The starting design was an antibody Fv directed at Gsl0182, a protein from Gloeobacter. Its heavy chain lay along an acidic target helix and reached a neighbouring sheet with CDR-H3, while its light chain covered the sheet's other end. The structures and binding effects described here were all computed, not observed.

Target sequence: MQRIDVEFYGQEGHPMLAAQTQPKLFVTECGVVLFTYLGLTKFKDDLYDAWQTAVELMDGQTVHGTVVRPPGVLPDLECADDLAQQLWEEDRAA

Starting design: VH: EVQLVESGGGLVQPGGSLRLSCAASGFRSSIGTRHWVRQAPGKGLEWVASIRLRSGRTSYADSVKGRFTISADTSKNTAYLQMNSLRAEDTAVYYCARERYIDILGFKVMDYWGQGTLVTVSS VL: DIQMTQSPSSLSASVGDRVTITCRASQSTYGELAWYQQKPGKAPKLLIYSYDSLASGVPSRFSGSRSGTDFTLTISSLQPEDFATYYCQQYEYYTRPATFGQGTKVEIK

Predicted complex (target, then binder):
């Protein structure tokens, strides 16, 4: 799994509503995924919403990370499912 | 090593049917997403269909919706494309591709492709 | 839907030349773009993802960059094995795969 540091710019002036930035929990086929909003960040010359991730895989292992998404594009079940599936696959392949 | 092997292509008349297979090996092939992408002679690449292997959820390009059905048998590490009501414009090499998710970026890519199978729809 | 326009459609170059290929998206896509290499009779192979990140095993003479909706693939010193057709692909977030560009054929001069 590749990790990168994300420069956090805070939430002042962000167009997202407070309800959109609440933590989001998804139960997926390969694990349970929690997204916690961190704010706006700049990644590769674009502004993104940054979300802290905590993934509990089917074997009980917990993996922490960060994902970035275009501003206003909220994490959803498909995003959670993709993340958990990839982490599960990498864990089994190792 | 990662391998995707397509089969089932051939010559078929308009209105006919074919079933393509994509056999996978060398990676965990019971999860993730598989795609079919086609390339008409002398033309570019066109996405056709995808299936999420664990859930069975499918998606189709408008040009094939209602005529093509993607499916998978994870016990055989094989995905299928059932092509019905074939038309001359369906003539192409059909590729199977593996999707990978780049978790830090939230992006998806097709990182391995099979060698393709030729489908010719001609009178 | 996002349209990808590649240019040029073909080019001729000599071994050692610097080659650039451009792909323009019809609207802003937040930088997710992949480049694929396809040799005659072979399947496409992933070359670059996230517009500037090299896939595993790809030589460092390949690089990618972005300016707005224009994405560029550069080969700093063309090698004999680089004669191929190159495609860009843009994914649209969470709704469907984006379309491929129409391709750029790189030929020996």

Numbering runs sequentially along each chain. Edited residues belong to the antibody, and their contact partners to the target. Heavy-chain Arg52, Arg57 and Lys108 formed salt bridges around target Glu78, Asp81 and Asp82, while light-chain CDR-L2 gathered around target Lys44. Each candidate was built on the incumbent, the best design so far, and compared with it.

The first candidate combined heavy-chain Leu105Ile/Lys108Arg with light-chain Tyr94Thr. The original residues packed on target Phe43, paired with Asp82 and hydrogen-bonded to Arg69, respectively. Predicted binding was unchanged. Ile105 added target Val68 and Arg108 kept the salt bridge, but Arg108 sat near the like-charged Arg69 and Thr94 lost its predecessor's hydrogen bond, so the effects may have cancelled.

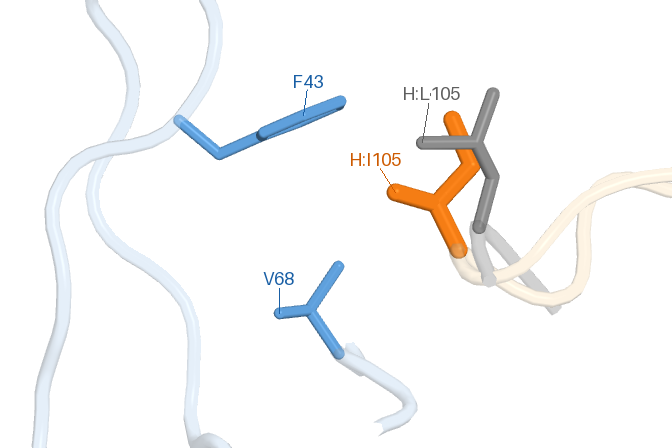
Heavy-chain Leu105Ile beside target Phe43 and Val68, with the old side chain gray, the new one orange and target residues blue. Dashes in these pictures mark polar contacts in a single prediction; the discussion ignores those that don't recur across predictions.

Next came heavy-chain Tyr101Asp with light-chain Tyr49Asp/Tyr93Arg. Tyr101 lay against target Asp82 and Gln86, Tyr49 had no steady partner, and Tyr93 rested on Pro70. The result was a predicted loss, with no reliable pose to inspect. A carboxylate beside target Asp82 was one plausible cause.

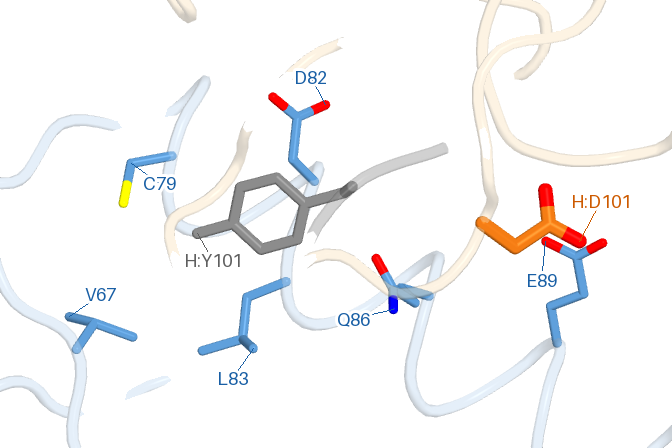
Heavy-chain Tyr101Asp, laid onto the earlier pose, near target Asp82, Leu83 and Gln86.

Heavy-chain Arg100Tyr/Ile104Phe and light-chain Tyr51Phe replaced a salt bridge to target Glu89, packing against Ile4 and Thr66, and contacts with Lys44. This candidate was predicted to bind more tightly and became the incumbent. Tyr100 hydrogen-bonded to target Glu90, Phe51 stayed against Lys44, and Phe104 spread between sheet and helix, reaching Val63, Leu83 and Leu87. Burying that nonpolar surface probably helped, although no edit was isolated.

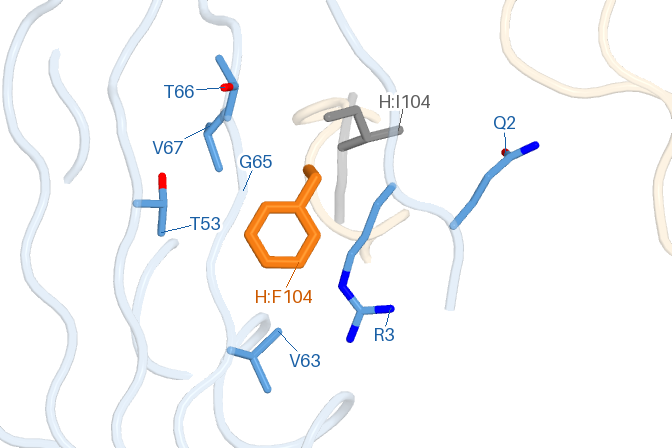
Heavy-chain Ile104Phe among target Thr53, Val63, Gly65 and Thr66.

Heavy-chain Phe27Asn/Tyr101Val came with light-chain Tyr94Phe. Phe27 grazed target Glu89, Tyr101 covered Cys79, Asp82 and Leu83, and Tyr94 now touched Val73. Predicted binding held level. Val101 packed less widely but retained the backbone hydrogen bond to target Gln86, suggesting that the ring was dispensable here.

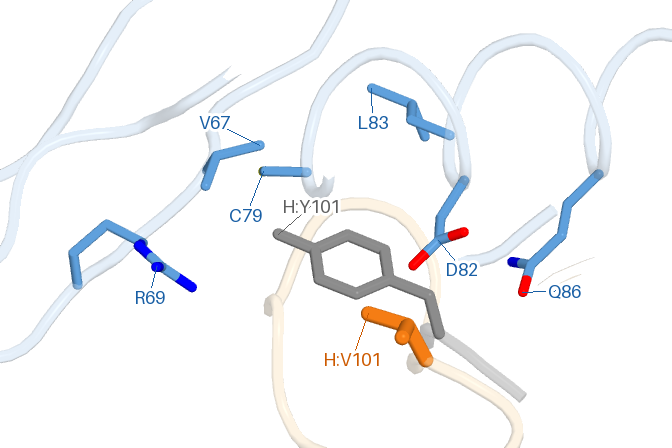
Heavy-chain Tyr101Val near target Asp82, Leu83 and Gln86.

Heavy-chain Tyr100Arg restored an original residue in place of one touching target Gln86 and Glu90, while light-chain Gly31Ala altered a residue whose backbone bonded to Asp46. There was no predicted gain or loss. Arg100 still packed on target Gln86, and Ala31 met Lys44 and Tyr48. Tyr100 therefore seemed unlikely to explain the earlier gain alone.

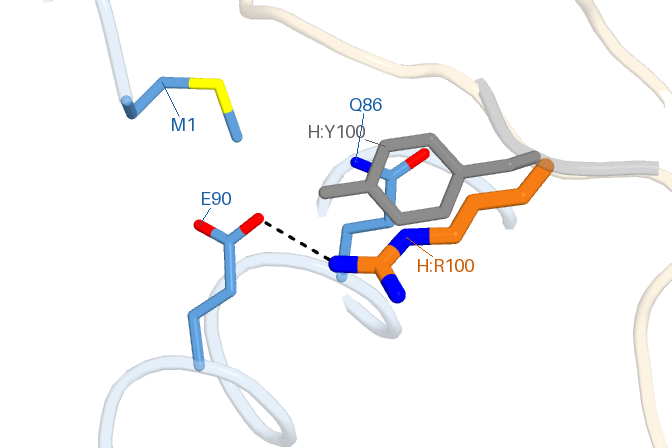
Heavy-chain Tyr100Arg beside target Gln86 and Glu90.

Heavy-chain Leu105Phe and light-chain Asp52Pro/Tyr93Glu changed the residues facing target Phe43, Lys44 and Pro70, respectively. Predicted binding was reduced, and no dependable pose emerged. Proline could not have kept the salt bridge to target Lys44 and may have strained the loop, but the cause remained unresolved.

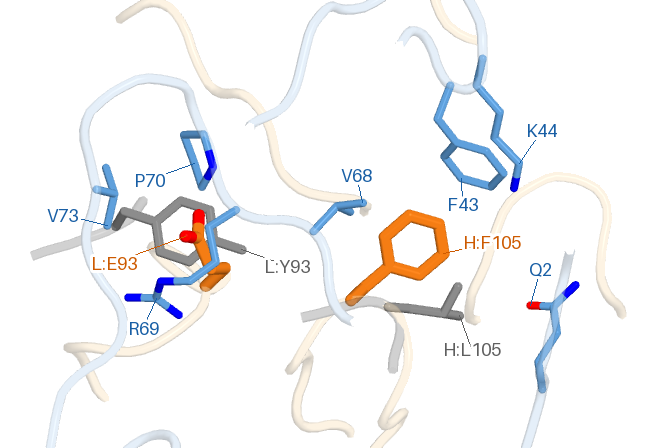
Heavy-chain Leu105Phe and light-chain Tyr93Glu near target Phe43, Val68 and Pro70.

The following candidate paired heavy-chain Ile31Glu with light-chain Ser53Val. Ile31 packed against target Glu29, Asp81 and Gln85, and Ser53 hydrogen-bonded to Lys44. The modelled interface deteriorated. Glu31 landed near the like-charged target Glu89, while Val53 could offer Lys44 no side-chain hydrogen bond. Either mismatch could have contributed.

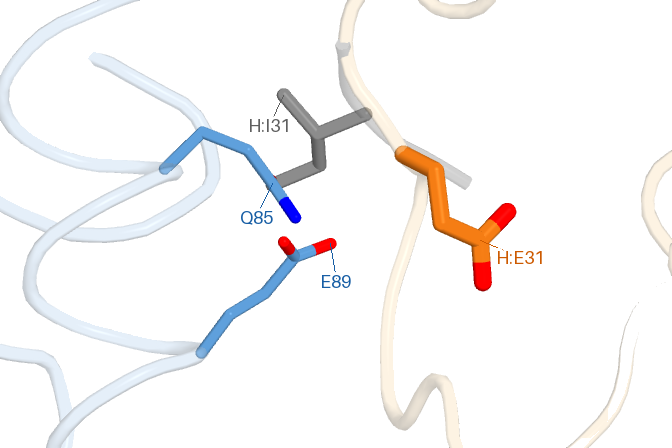
Heavy-chain Ile31Glu near target Gln85 and Glu89, with the old binder laid onto the new pose.

Heavy-chain Asp103Leu/Phe104Ser was joined by light-chain Phe51Glu. Asp103 hydrogen-bonded to target Gln86 near Glu90, Phe104 lay between sheet and helix, and Phe51 leaned on Lys44. The candidate was predicted to bind more weakly. Leu103 found target Leu87, but Ser104 reached only Gln2, and Glu51 made no salt bridge. Losing the buried ring likely outweighed the leucine's packing.

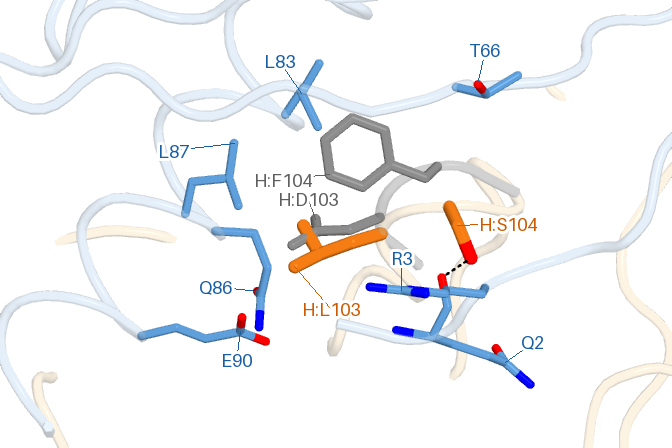
Heavy-chain Asp103Leu/Phe104Ser among target Gln2, Thr66, Leu83 and Leu87.

In heavy-chain Gly32Gln/Arg54Lys with light-chain Ser53Asp, the outgoing residues brushed target Asp82 and Gln85, paired with Asp81, and hydrogen-bonded to Lys44. Predicted binding stayed about the same. Gln32 bonded to target Gln86 and Glu89, Lys54 switched to Glu29, and Asp53 paired with Lys44. These polar contacts may only have repaid the cost of displacing water.

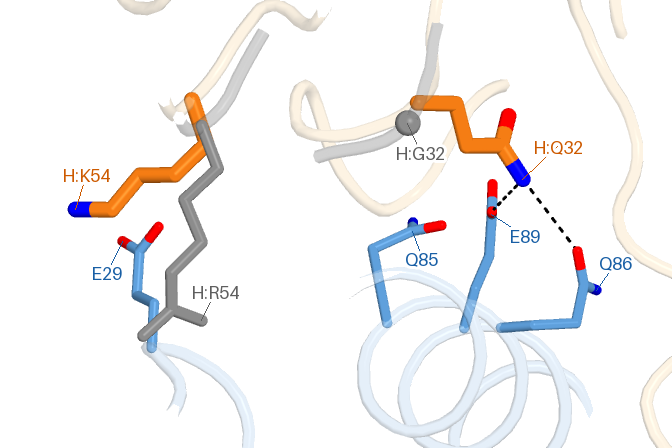
Heavy-chain Gly32Gln/Arg54Lys near target Glu29, Gln86 and Glu89, with the old binder laid onto the new pose.

Heavy-chain Tyr100Gly/Tyr101Arg removed both rings lying along the target helix between Cys79 and Glu90. A predicted loss followed. Gly100 had no stable contact, Arg101 only packed on target Gln86, and heavy-chain Phe104 lost some packing. The glycine may have loosened the loop.

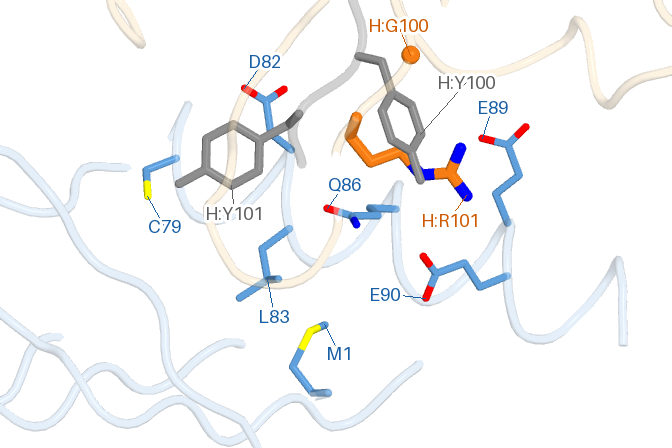
Heavy-chain Tyr100Gly/Tyr101Arg along target Asp82, Leu83, Gln86 and Glu90.

Heavy-chain Phe27Leu/Arg28Tyr/Leu105Ile altered a glancing contact with target Glu89, a salt bridge to Glu29 and packing on Phe43. Predicted binding was unchanged. Tyr28 settled against target Gln86, Glu89 and Glu90, perhaps offsetting the lost salt bridge, while Leu27 and Ile105 made only faint contact.

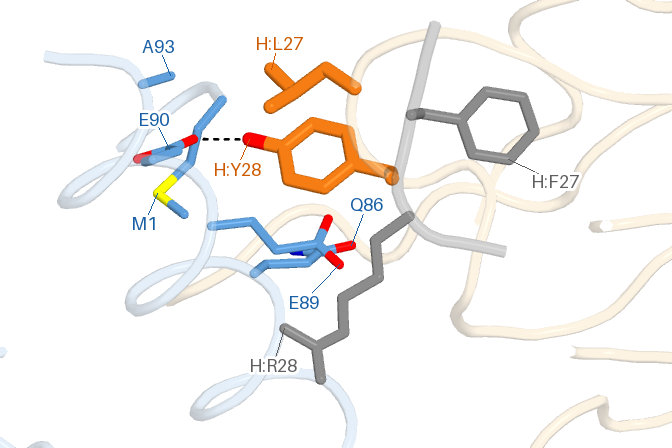
Heavy-chain Phe27Leu/Arg28Tyr near target Glu89, Glu90 and Ala93, with the old binder laid onto the new pose.

Heavy-chain Phe27Tyr/Tyr100His/Tyr101Asn revisited the residue skimming target Glu89 and the tyrosines flanking Gln86. The modelled interface neither improved nor deteriorated. His100 kept the packing on target Gln86, and Asn101 kept the backbone hydrogen bond, which again appeared to matter more than a large side chain at 101.

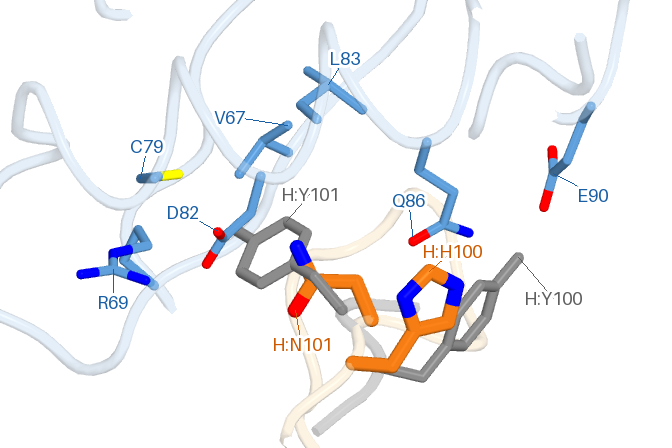
Heavy-chain Tyr100His/Tyr101Asn near target Asp82, Gln86 and Glu90.

Heavy-chain Phe104Pro was combined with light-chain Tyr30Phe/Tyr49Arg. Phe104 bridged sheet and helix, Tyr30 covered target Asp46, Tyr48, Pro70 and Pro71, and Tyr49 lacked a partner. Predicted binding was reduced. Phe30 kept the same packing and Arg49 found no partner either, so suspicion fell on Pro104, which bonded to the target Val68 backbone but left the helix leucines.

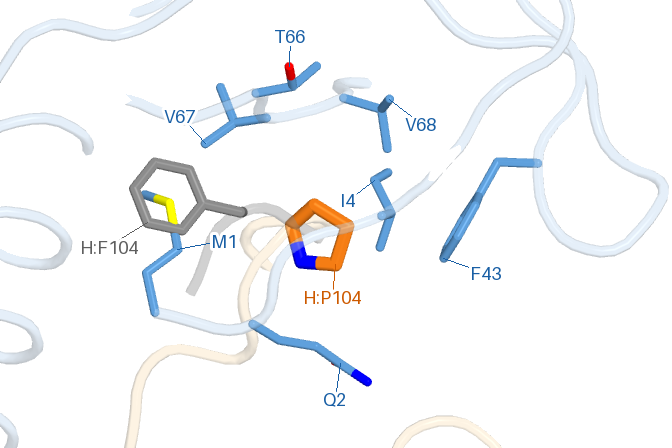
Heavy-chain Phe104Pro beside target Ile4, Phe43, Val67 and Val68.

Heavy-chain Ile31Gly/Asp103Phe replaced the isoleucine against target Glu29, Asp81 and Gln85 and the aspartate near Glu90. Predicted binding did not shift. Gly31 scarcely reached the target. Phe103 took up target Val63 and Leu83 as heavy-chain Phe104 gave them up, suggesting that the rings competed for one surface.

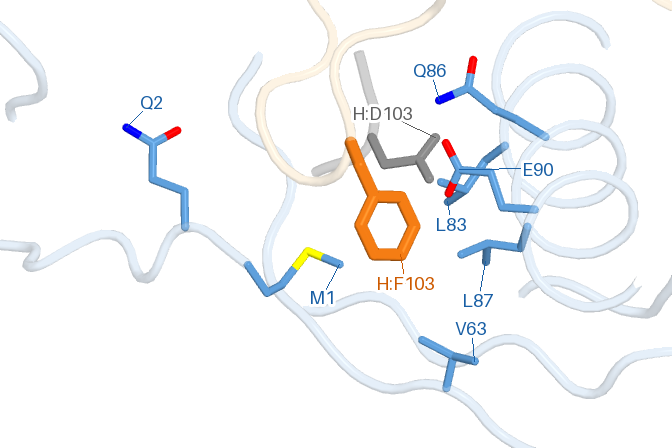
Heavy-chain Asp103Phe among target Val63, Leu83 and Leu87.

Heavy-chain Arg28Thr/Asp103Tyr/Leu105Ile changed the residues paired with target Glu29, bonded to Gln86 and resting on Phe43. The predicted gain was large, making this the incumbent. The pose shifted: Tyr103 packed on target Leu83, Gln86 and Leu87, and its backbone bonded to Arg69, as did the side chain of heavy-chain Tyr101. Thr28 made little contact, and Ile105 stayed on target Phe43. Since Phe103 and Ile105 had appeared in neutral candidates, the gain may have depended on the combination and its new pose.

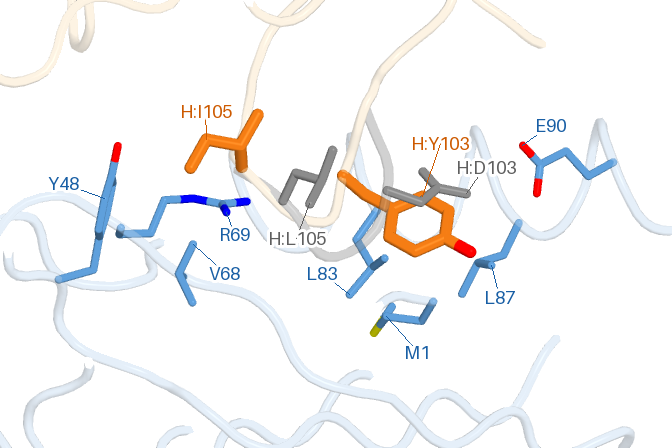
Heavy-chain Asp103Tyr/Leu105Ile near target Val68, Arg69, Leu83 and Leu87.

Heavy-chain Ile102Tyr and light-chain Ser53Asp replaced a residue without a steady partner and one now only grazing target Lys44. Predicted binding improved, and both edits were carried forward. Tyr102 packed on target Gln2, while Asp53 formed a salt bridge with Lys44. Asp53 had earlier appeared in a neutral candidate, so the benefit may have come from the tyrosine or depended on the shifted pose.

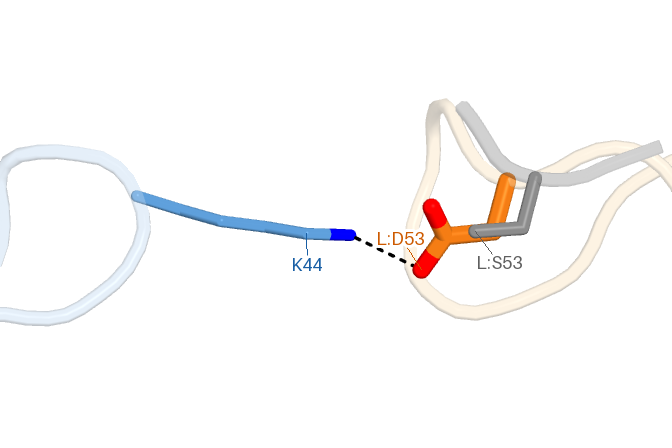
Light-chain Ser53Asp beside target Lys44.

Heavy-chain Tyr100Asn/Phe104His came with light-chain Tyr93Gln. Tyr100 bonded to target Gln2 and Glu90, Tyr93 had no steady contact, and Phe104 now sat among Ile4, Val6, Phe43 and Thr66 to Val68. This candidate was predicted to bind far more weakly. Asn100 lost the hydrogen bonds, and Gln93 touched target Pro70. His104 kept the backbone pairing with target Val68 but lost most of the packing, probably because its polar ring suited that hydrophobic patch poorly.

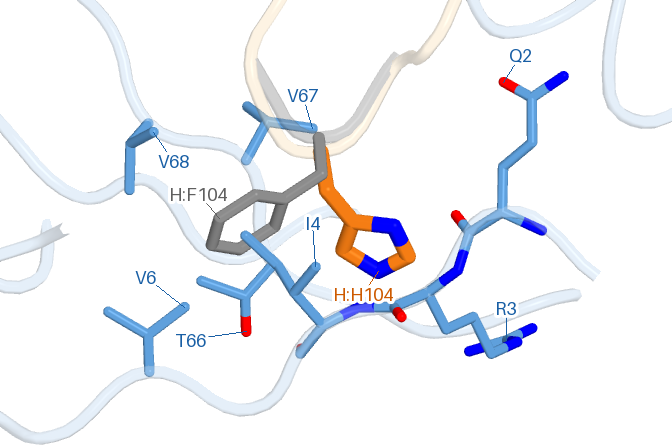
Heavy-chain Phe104His near target Ile4, Val6, Thr66 and Val68.

The best design thus carried heavy-chain Arg28Thr/Arg100Tyr/Ile102Tyr/Asp103Tyr/Ile104Phe/Leu105Ile and light-chain Tyr51Phe/Ser53Asp. It had a confidently modelled interface and was predicted to bind far more tightly than the start.

Final design: VH: EVQLVESGGGLVQPGGSLRLSCAASGFTSSIGTRHWVRQAPGKGLEWVASIRLRSGRTSYADSVKGRFTISADTSKNTAYLQMNSLRAEDTAVYYCAREYYYYFIGFKVMDYWGQGTLVTVSS VL: DIQMTQSPSSLSASVGDRVTITCRASQSTYGELAWYQQKPGKAPKLLIYSFDDLASGVPSRFSGSRSGTDFTLTISSLQPEDFATYYCQQYEYYTRPATFGQGTKVEIK

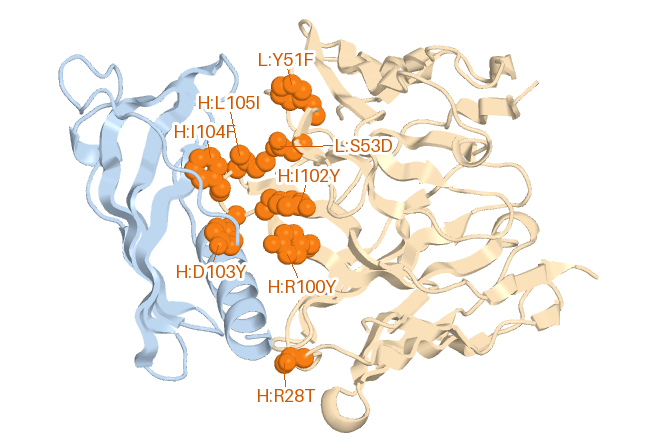
The final complex, with the target pale blue, the binder pale orange and the side chains differing from the start as orange spheres.

Overall, the predictions favored an aromatic CDR-H3 spanning the target's sheet and helix. Heavy-chain Phe104 covered the hydrophobic sheet, Tyr103 met target Leu83 and Leu87, and Tyr100 to Tyr103 surrounded target Gln2, with an aliphatic residue at 105 against Phe43. Around this core, the predictions favored complementary charge: heavy-chain Arg52, Arg57 and Lys108 facing target Glu78, Asp81 and Asp82, light-chain Asp52 and Asp53 facing target Lys44, and light-chain Arg66 facing target Asp46. Light-chain position 30 held an aromatic ring over target Tyr48, Pro70 and Pro71 throughout.

The changes to avoid, judging from predicted losses that all involved combined edits, were small or polar residues at heavy-chain 104, glycine or asparagine at heavy-chain 100, acids at heavy-chain 31 or 101 beside the acidic helix, and removal of the light chain's polar partners for target Lys44.